# Mutating a minibinder against a CinA C-terminal domain-containing protein

The target is a CinA C-terminal domain-containing protein.

Target sequence: MTSELETQSSETGQILRTAGLTIACAESCTGGLLTSTLTDVSGSSSYVMGSVVSYSNDVKARILHVPVETLSVYGAVSEQTARAMAEGVRALMQTDLGVGITGIAGPDGGSAEKPVGLVYIAVSNQAKTVVQKNYFHGTRLENKQSAVDKALAMIRDMLRSSL

Starting binder: MPVYELIVRTLDGEYKTVIVRVDPNTVMYEVGDILVIENKKGEFHALDADSMEEDTLVSARRIR

Predicted structure:
Amino acid sequence: MTSELETQSSETGQILRTAGLTIACAESCTGGLLTSTLTDVSGSSSYVMGSVVSYSNDVKARILHVPVETLSVYGAVSEQTARAMAEGVRALMQTDLGVGITGIAGPDGGSAEKPVGLVYIAVSNQAKTVVQKNYFHGTRLENKQSAVDKALAMIRDMLRSSL
Amino acid sequence: MPVYELIVRTLDGEYKTVIVRVDPNTVMYEVGDILVIENKKGEFHALDADSMEEDTLVSARRIR
Repeated sequence: MTSELETQSSETGQILRTAGLTIACAESCTGGLLTSTLTDVSGSSSYVMGSVVSYSNDVKARILHVPVETLSVYGAVSEQTARAMAEGVRALMQTDLGVGITGIAGPDGGSAEKPVGLVYIAVSNQAKTVVQKNYFHGTRLENKQSAVDKALAMIRDMLRSSL
Repeated sequence: MPVYELIVRTLDGEYKTVIVRVDPNTVMYEVGDILVIENKKGEFHALDADSMEEDTLVSARRIR
């Protein structure tokens, strides 16, 4: 974990703990890095309830309840899939917040339509789900770290903004 | 929307008055150097926005 991610995770964790809120993560391309970054903070068991690393569409469908039609029509790397992952893990773990991350960290797996570095990140609460489409331009590890950094920022933004 | 007056003693010992207009969809209110967080029980906490260390909430009262 970089010192920047450590700081962002510590700040995010302090807000969650102080607010009495819980969070769960559904990760694909990040491979569990968001969850690991959150849990590196001492006391994080009070707000991190669990996560699913859904590397296959079967796991996305069976465990996270991503609709099979969403996967077939839009693909695993899509706004619709990220949204369903965030909502699915939130429901599965019965948490206040759910995070969904799906994308192409590289160096392989991209196409003209969905290039390497494309990552969708969703954050869901009881009222809404916000999804951001991101294009990261680093190595595989750098893209995973950038996705985690962005997810932490989106979590904080959801807590501060109603409009 | 209810309005609360919070009296916060900051980490350096200064007393500050913070006015927050409470919105049911907002958990965190950024007021100057202070983050005000309302938990699920409706209890207020104040954090220093820079360090994220908890300030002392001296009092909170509804003023509207």

All structures here are generated by a model, and all binding effects are predicted by scoring their interfaces, not measured.

## M to I at position 28, E to A at position 30

Q: What do these two mutations in the binder's third strand do?

A: Predicted affinity falls sharply, so the starting design stays. Binder M28 originally rests against target I15 and R160 and forms a backbone hydrogen bond with L159, while binder E30 only grazes target R160. The variant has no reliable placement; perhaps branched isoleucine fits less well than flexible methionine.

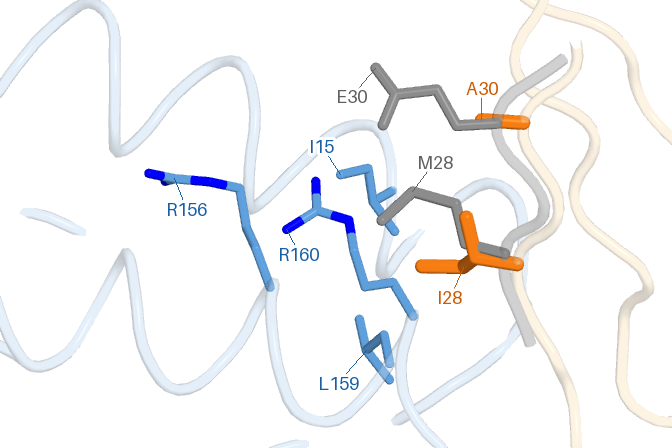
M to I at position 28 and E to A at position 30, overlaid on the earlier pose, with old side chains gray, new ones orange and target I15, R156, L159 and R160 blue. Here and below, any dashes link polar atoms that lie close in one sampled model; some don't hold up in repeat predictions, and the text doesn't count them.

## I to Y at position 37, L to Q at position 47

Q: How do more polar side chains fare in strands four and five?

A: They are predicted to weaken binding greatly and are dropped. Binder I37 covers target I15, T18 and A19, and binder L47 skims target Q14 and T18. The new contacts are uncertain, but tyrosine may be too bulky for that largely nonpolar helical patch.

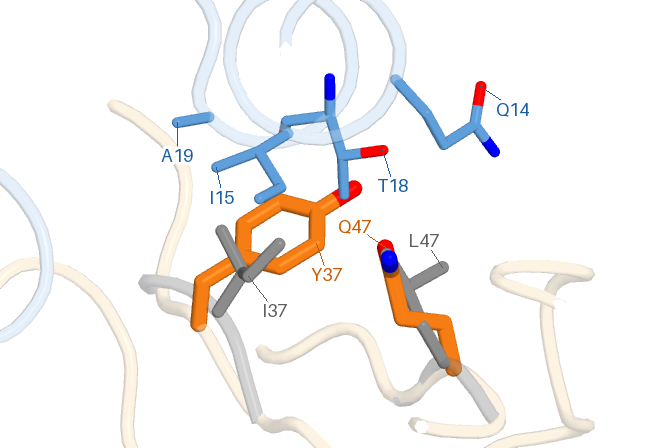
I to Y at position 37 and L to Q at position 47, overlaid on the earlier pose beside target Q14, I15, T18 and A19.

## E to S at position 30, I to Y at position 37, K to R at position 40, L to K at position 47

Q: What if that tyrosine comes with different partners?

A: This variant also scores far below the start and is discarded. Binder K40 lies against target L21 and forms a salt bridge with D96. Arginine preserves the charge, but without a dependable pose we cannot tell whether the bridge survives.

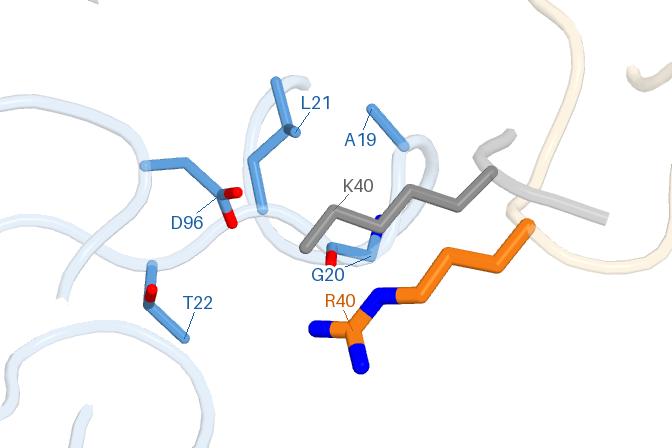
K to R at position 40, overlaid on the earlier pose near target L21 and D96.

## N to A at position 25, E to Y at position 30

Q: What about shrinking a loop residue and making a strand residue aromatic?

A: Predicted binding is greatly reduced, and neither mutation is kept. Binder N25 and E30 only brush the target, at S161 and S162 and at R160 respectively. Such light contacts do not explain why the variant cannot be reliably placed.

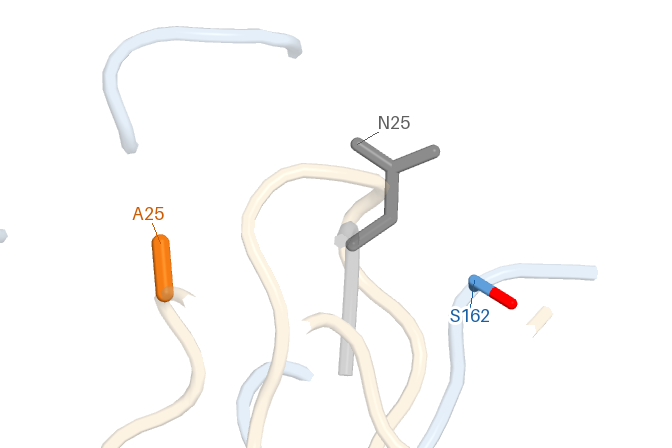
N to A at position 25, overlaid on the earlier pose beside target S162.

## T to V at position 26, V to T at position 27

Q: What happens when two loop neighbors trade side chains?

A: Predicted affinity rises, and both mutations enter the best design so far. Binder position 26 stays against target R160 and exchanges a hydrogen bond to S162 for packing. Binder position 27 leaves target L21 but keeps its packing and backbone bond with L159. Since threonine and valine are similarly shaped, relocating the hydroxyl may be what helps.

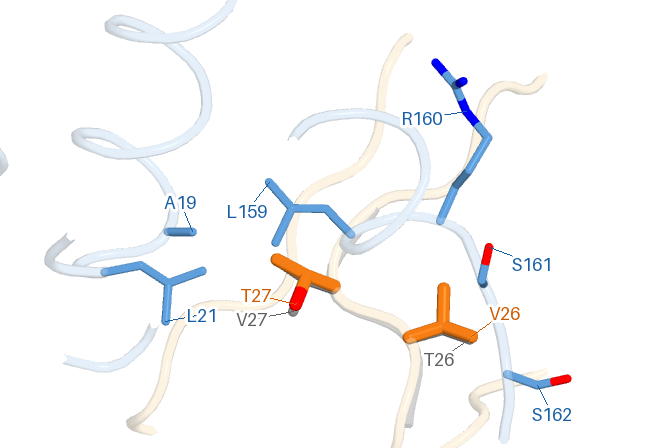
T to V at position 26 and V to T at position 27, near target L21, L159, R160 and S162.

## V to T at position 26, M to Y at position 28

Q: How does restoring threonine work alongside a ring in strand three?

A: Predicted affinity is much lower, so both are dropped. Binder Y28 retains methionine's contacts and adds hydrogen bonds to the target backbone at R156 and S161. Binder position 26 shifts from target S162 to S161, and binder L35 loses target I15. The extra bonds may come at the cost of overall fit.

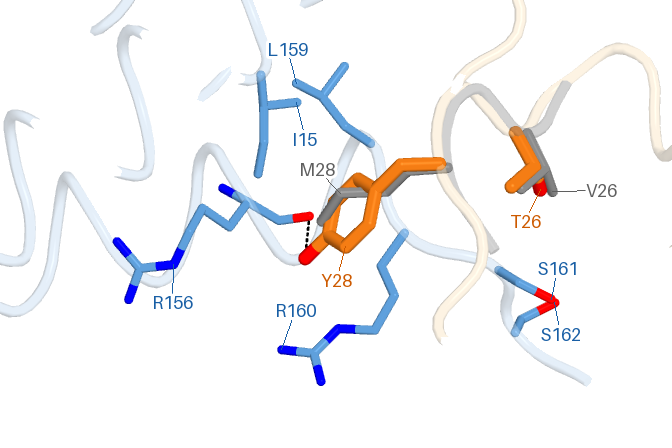
M to Y at position 28 and V to T at position 26, near target I15, R156, L159, R160 and S161.

## D to E at position 23, L to V at position 47

Q: Do two conservative mutations matter?

A: They are predicted to weaken binding sharply and are not kept. Binder E23 only skirts the target's C-terminus, and binder V47 loses leucine's faint helix contact. Elsewhere, binder V26 moves from target R160 and S162 to S161, and binder M28 loses target R156, suggesting that small peripheral changes can disturb the center.

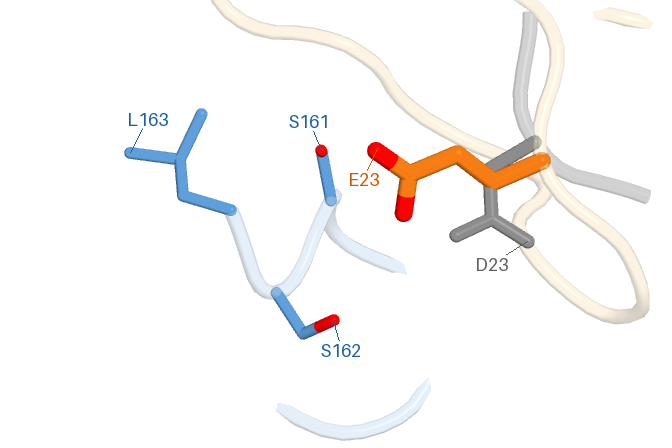
D to E at position 23, beside target S161, S162 and L163.

## L to R at position 35, M to W at position 52

Q: What comes of a charge in strand four and a large ring in a loop?

A: Predicted affinity falls steeply, and the variant is set aside. Binder W52 preserves methionine's contacts with target E11, Q14 and I15, but binder R35 gives up leucine's packing against target I15, plausibly because a charge suits that nonpolar side chain poorly. Binder V26 and M28 shift as in the previous variant.

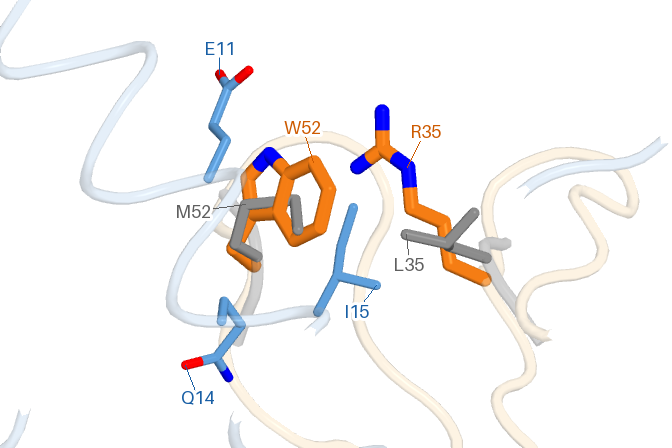
M to W at position 52 and L to R at position 35, with target E11, Q14 and I15.

## R to A at position 21, N to F at position 25, E to V at position 38, N to D at position 39

Q: How does a loop phenylalanine fare with three strand mutations?

A: Predicted binding is improved, and all four are carried forward. Binder F25 reaches target A127 as well as L163, nonpolar partners suited to a ring. Binder D39 stays against target A19, while binder K40 gains a backbone hydrogen bond to that alanine and packing with target G20. Binder positions 21 and 38 make no lasting contact before or after. No single mutation can take the credit.

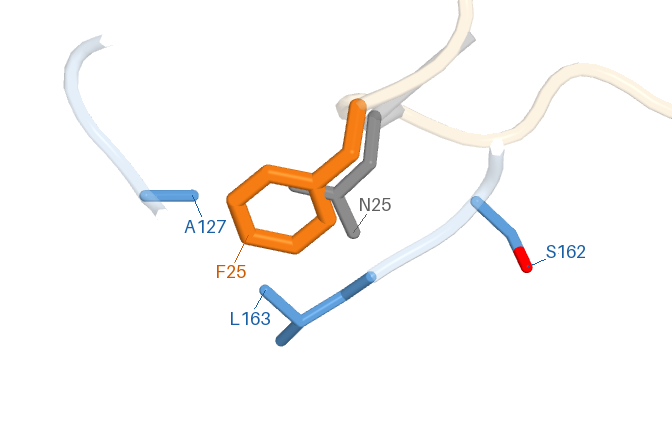
N to F at position 25, with target A127, S162 and L163.

## A to K at position 21, F to N at position 25, T to V at position 27, D to E at position 50

Q: What if two loop residues revert while two other positions change?

A: The variant scores far below the best design so far, which stands. Binder F25's ring against target A127 and L163 is gone, as is binder T27's hydroxyl beside target L159. The reversions may be responsible, but no trustworthy pose emerges.

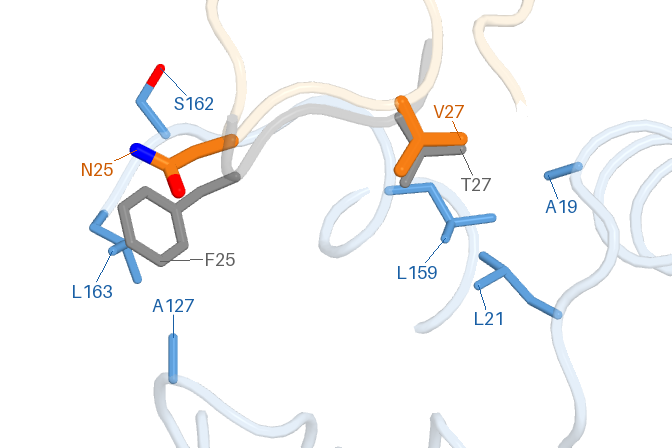
T to V at position 27 and F to N at position 25, near target L21, A127, L159 and L163.

## F to D at position 25, T to S at position 27, D to K at position 50, M to I at position 52

Q: What follows from these four loop mutations?

A: Predicted affinity is lower, and none is retained. Binder D25 loses the packing with target A127 and L163, and binder I52 keeps its packing but loses a backbone hydrogen bond to target Q14. Either loss could matter. Binder S27 still holds target L159, and binder position 50 remains barely within reach of target E11.

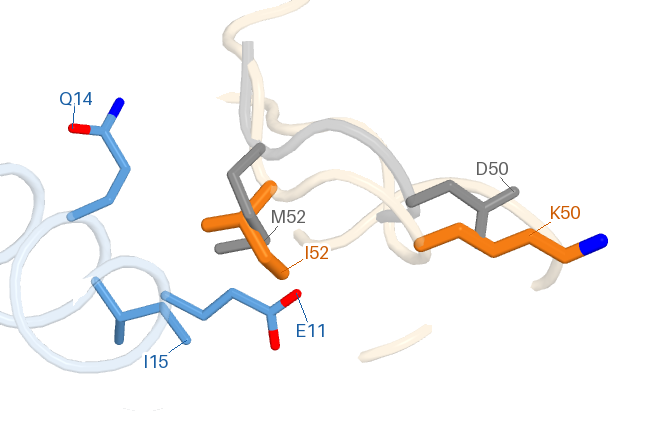
M to I at position 52 and D to K at position 50, with target E11, Q14 and I15.

## E to Y at position 30, L to Y at position 35, D to H at position 39, H to F at position 45

Q: How do the strands respond to new aromatic side chains?

A: Predicted binding is strongly reduced, so all four are dropped. By now binder E30 forms a salt bridge with target R160, which neutral tyrosine cannot replace. Binder Y35 trades packing with target I15 for a hydrogen bond to R160. Binder H39 and F45 stay in contact, but binder M28 loses packing with target R156 and L159. These losses probably outweigh the gains.

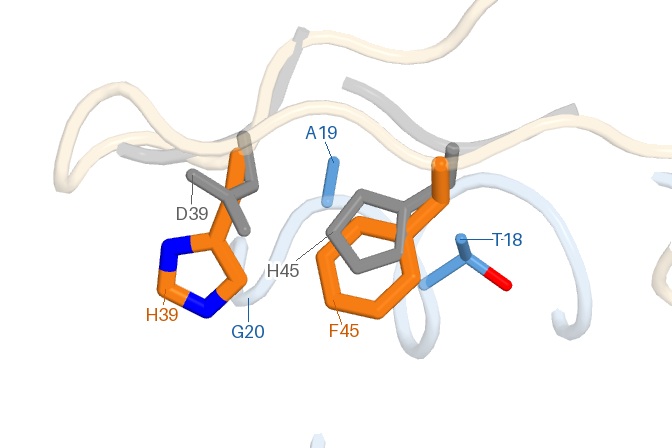
D to H at position 39 and H to F at position 45, with target T18, A19 and G20.

## D to S at position 23, V to L at position 26, M to I at position 28, M to W at position 52

Q: What if two methionines change along with two loop residues?

A: Predicted affinity falls a long way, and the variant is discarded. Binder M28 spans target I15, R156, L159 and R160, and binder M52 covers target E11, Q14 and I15. Both replacements appear in earlier losing variants, though never alone, and here their contacts are unresolved.

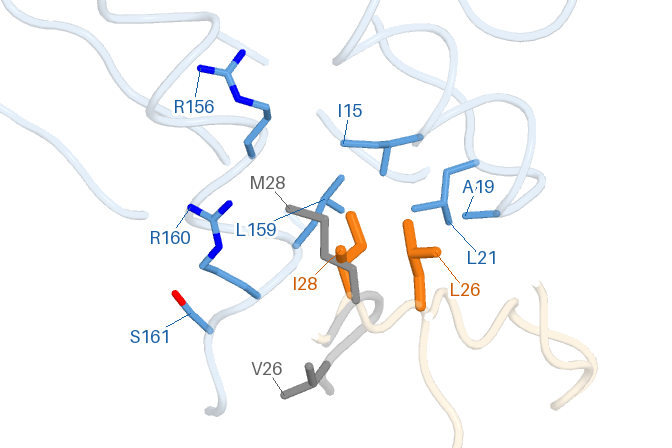
M to I at position 28 and V to L at position 26, overlaid on the earlier pose near target I15, R156, L159 and R160.

## V to F at position 26, E to Y at position 30, K to V at position 40, M to N at position 52

Q: What happens when these mutations remove two charges?

A: Predicted affinity is far lower, and nothing is carried forward. The variant's placement is unclear, but neither salt bridge, binder E30 to target R160 or binder K40 to target D96, can form with neutral replacements. That likely contributes.

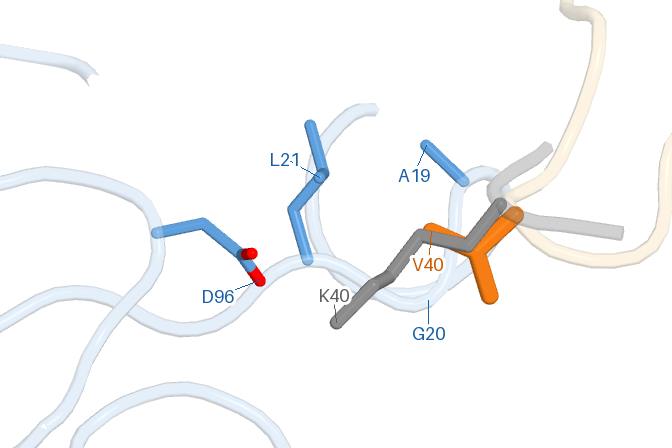
K to V at position 40, with target A19, G20, L21 and D96.

## E to W at position 30, L to N at position 47

Q: How do tryptophan in strand three and asparagine in strand five compare?

A: The pair scores far below the best design so far and is dropped. Tryptophan cannot reproduce the salt bridge to target R160, and asparagine replaces a leucine at the fringe of target Q14 and T18. With no settled pose, the lost charge is only a suspect.

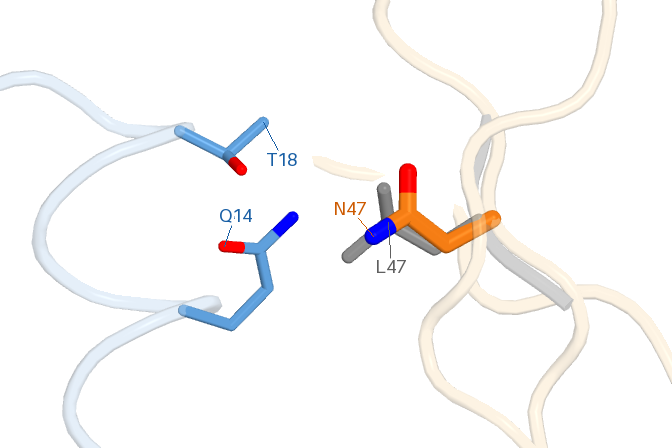
L to N at position 47, overlaid on the earlier pose beside target Q14 and T18.

## D to N at position 23, F to Y at position 25

Q: What do an amide and an added hydroxyl do in this loop?

A: They are predicted to weaken binding greatly, and neither stays. Binder D23 hardly meets target S162, whereas binder F25 sits against target A127 and L163. A hydroxyl might suit those nonpolar partners poorly, though the new complex is too uncertain to say.

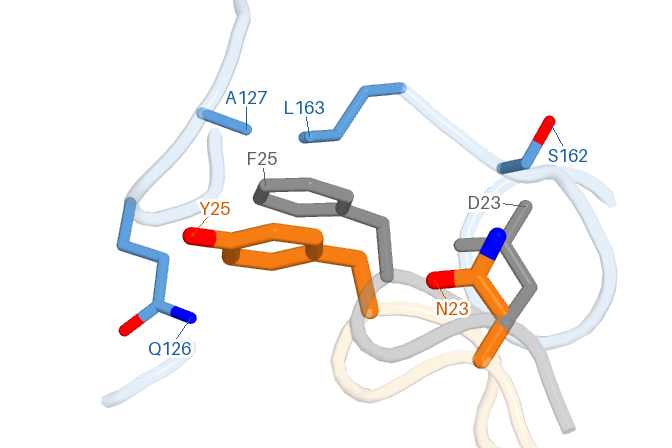
F to Y at position 25 and D to N at position 23, with target Q126, A127, S162 and L163.

## E to D at position 30, D to L at position 55

Q: What if one acid is shortened and another becomes leucine?

A: Predicted affinity is higher, and both mutations join the best design so far. Binder D30 maintains the salt bridge to target R160, while binder loop position 55 has no persistent contact either way. A shorter acid may lose less freedom on pairing, but the contacts do not explain the gain.

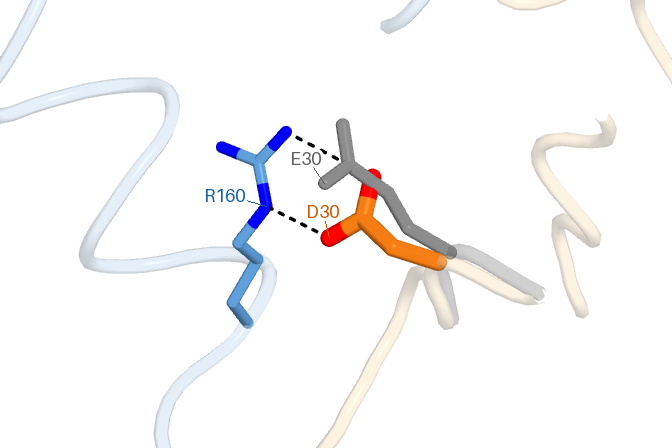
E to D at position 30, with target R160.

## V to D at position 26, M to W at position 28, H to N at position 45, M to N at position 52

Q: How does tryptophan in strand three fare with three small polar residues?

A: Predicted binding is much reduced, and the variant is rejected without a credible pose. Tryptophan may crowd binder M28's site between target I15 and R160. The polar replacements may also sacrifice packing with target S162, T18 and I15.

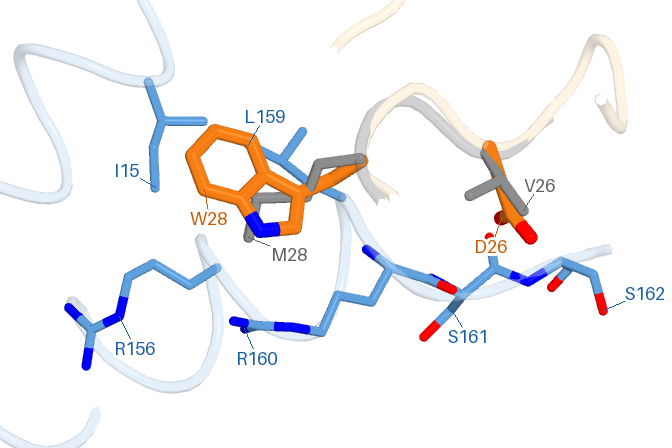
M to W at position 28 and V to D at position 26, overlaid on the earlier pose near target I15, R156, L159, R160 and S162.

## I to P at position 37, M to L at position 52

Q: What do proline in strand four and leucine in a loop bring?

A: Predicted affinity falls sharply, so neither is kept. Binder I37 and M52 both rest on the target helix around I15. The variant's position is uncertain, but proline lacks a backbone NH and may distort the strand.

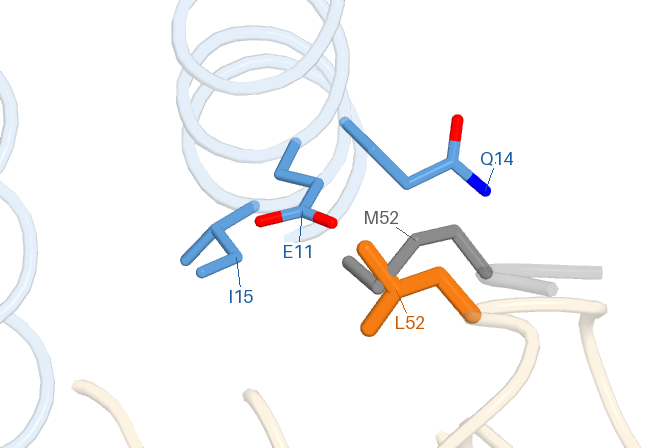
M to L at position 52, with target E11, Q14 and I15.

## The final design and what the target favors

The overall best design comes from E to D at position 30 and D to L at position 55, added to binder A21, F25, V26, T27, V38 and D39. Its predicted affinity is far higher than the start's, and its interface is modelled with confidence.

Final binder: MPVYELIVRTLDGEYKTVIVAVDPFVTMYDVGDILVIVDKKGEFHALDADSMEELTLVSARRIR

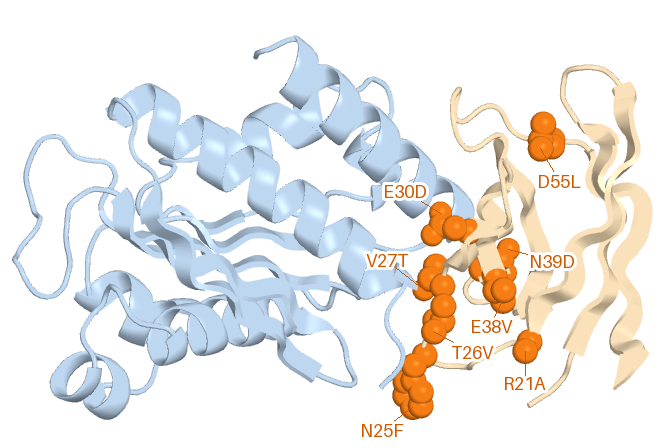
The final complex, with the target pale blue, the binder pale orange and side chains that differ from the start as orange spheres.

The predictions favor a binder whose T27 and M28 hydrogen-bond to the backbone of target L159, with flexible M28 lying among target I15, R156, L159 and R160. Nearby, they favor a nonpolar ring at binder position 25 against target A127 and L163, and a compact valine at binder position 26 against target R160 and S162.

Along the target helix from E11 to A19, the preferred design places hydrophobic I37 and M52, supported by D39 and H45. It also pairs charges: an acid at binder position 30 for target R160, and lysine at binder position 40 for target D96.

The predictions disfavor variants with branched or aromatic residues at binder position 28, a neutral residue at 30, tyrosine or proline at 37, or replacements for binder F25, L35, L47 or M52. Because every variant combines mutations, these preferences are inferences from groups of changes.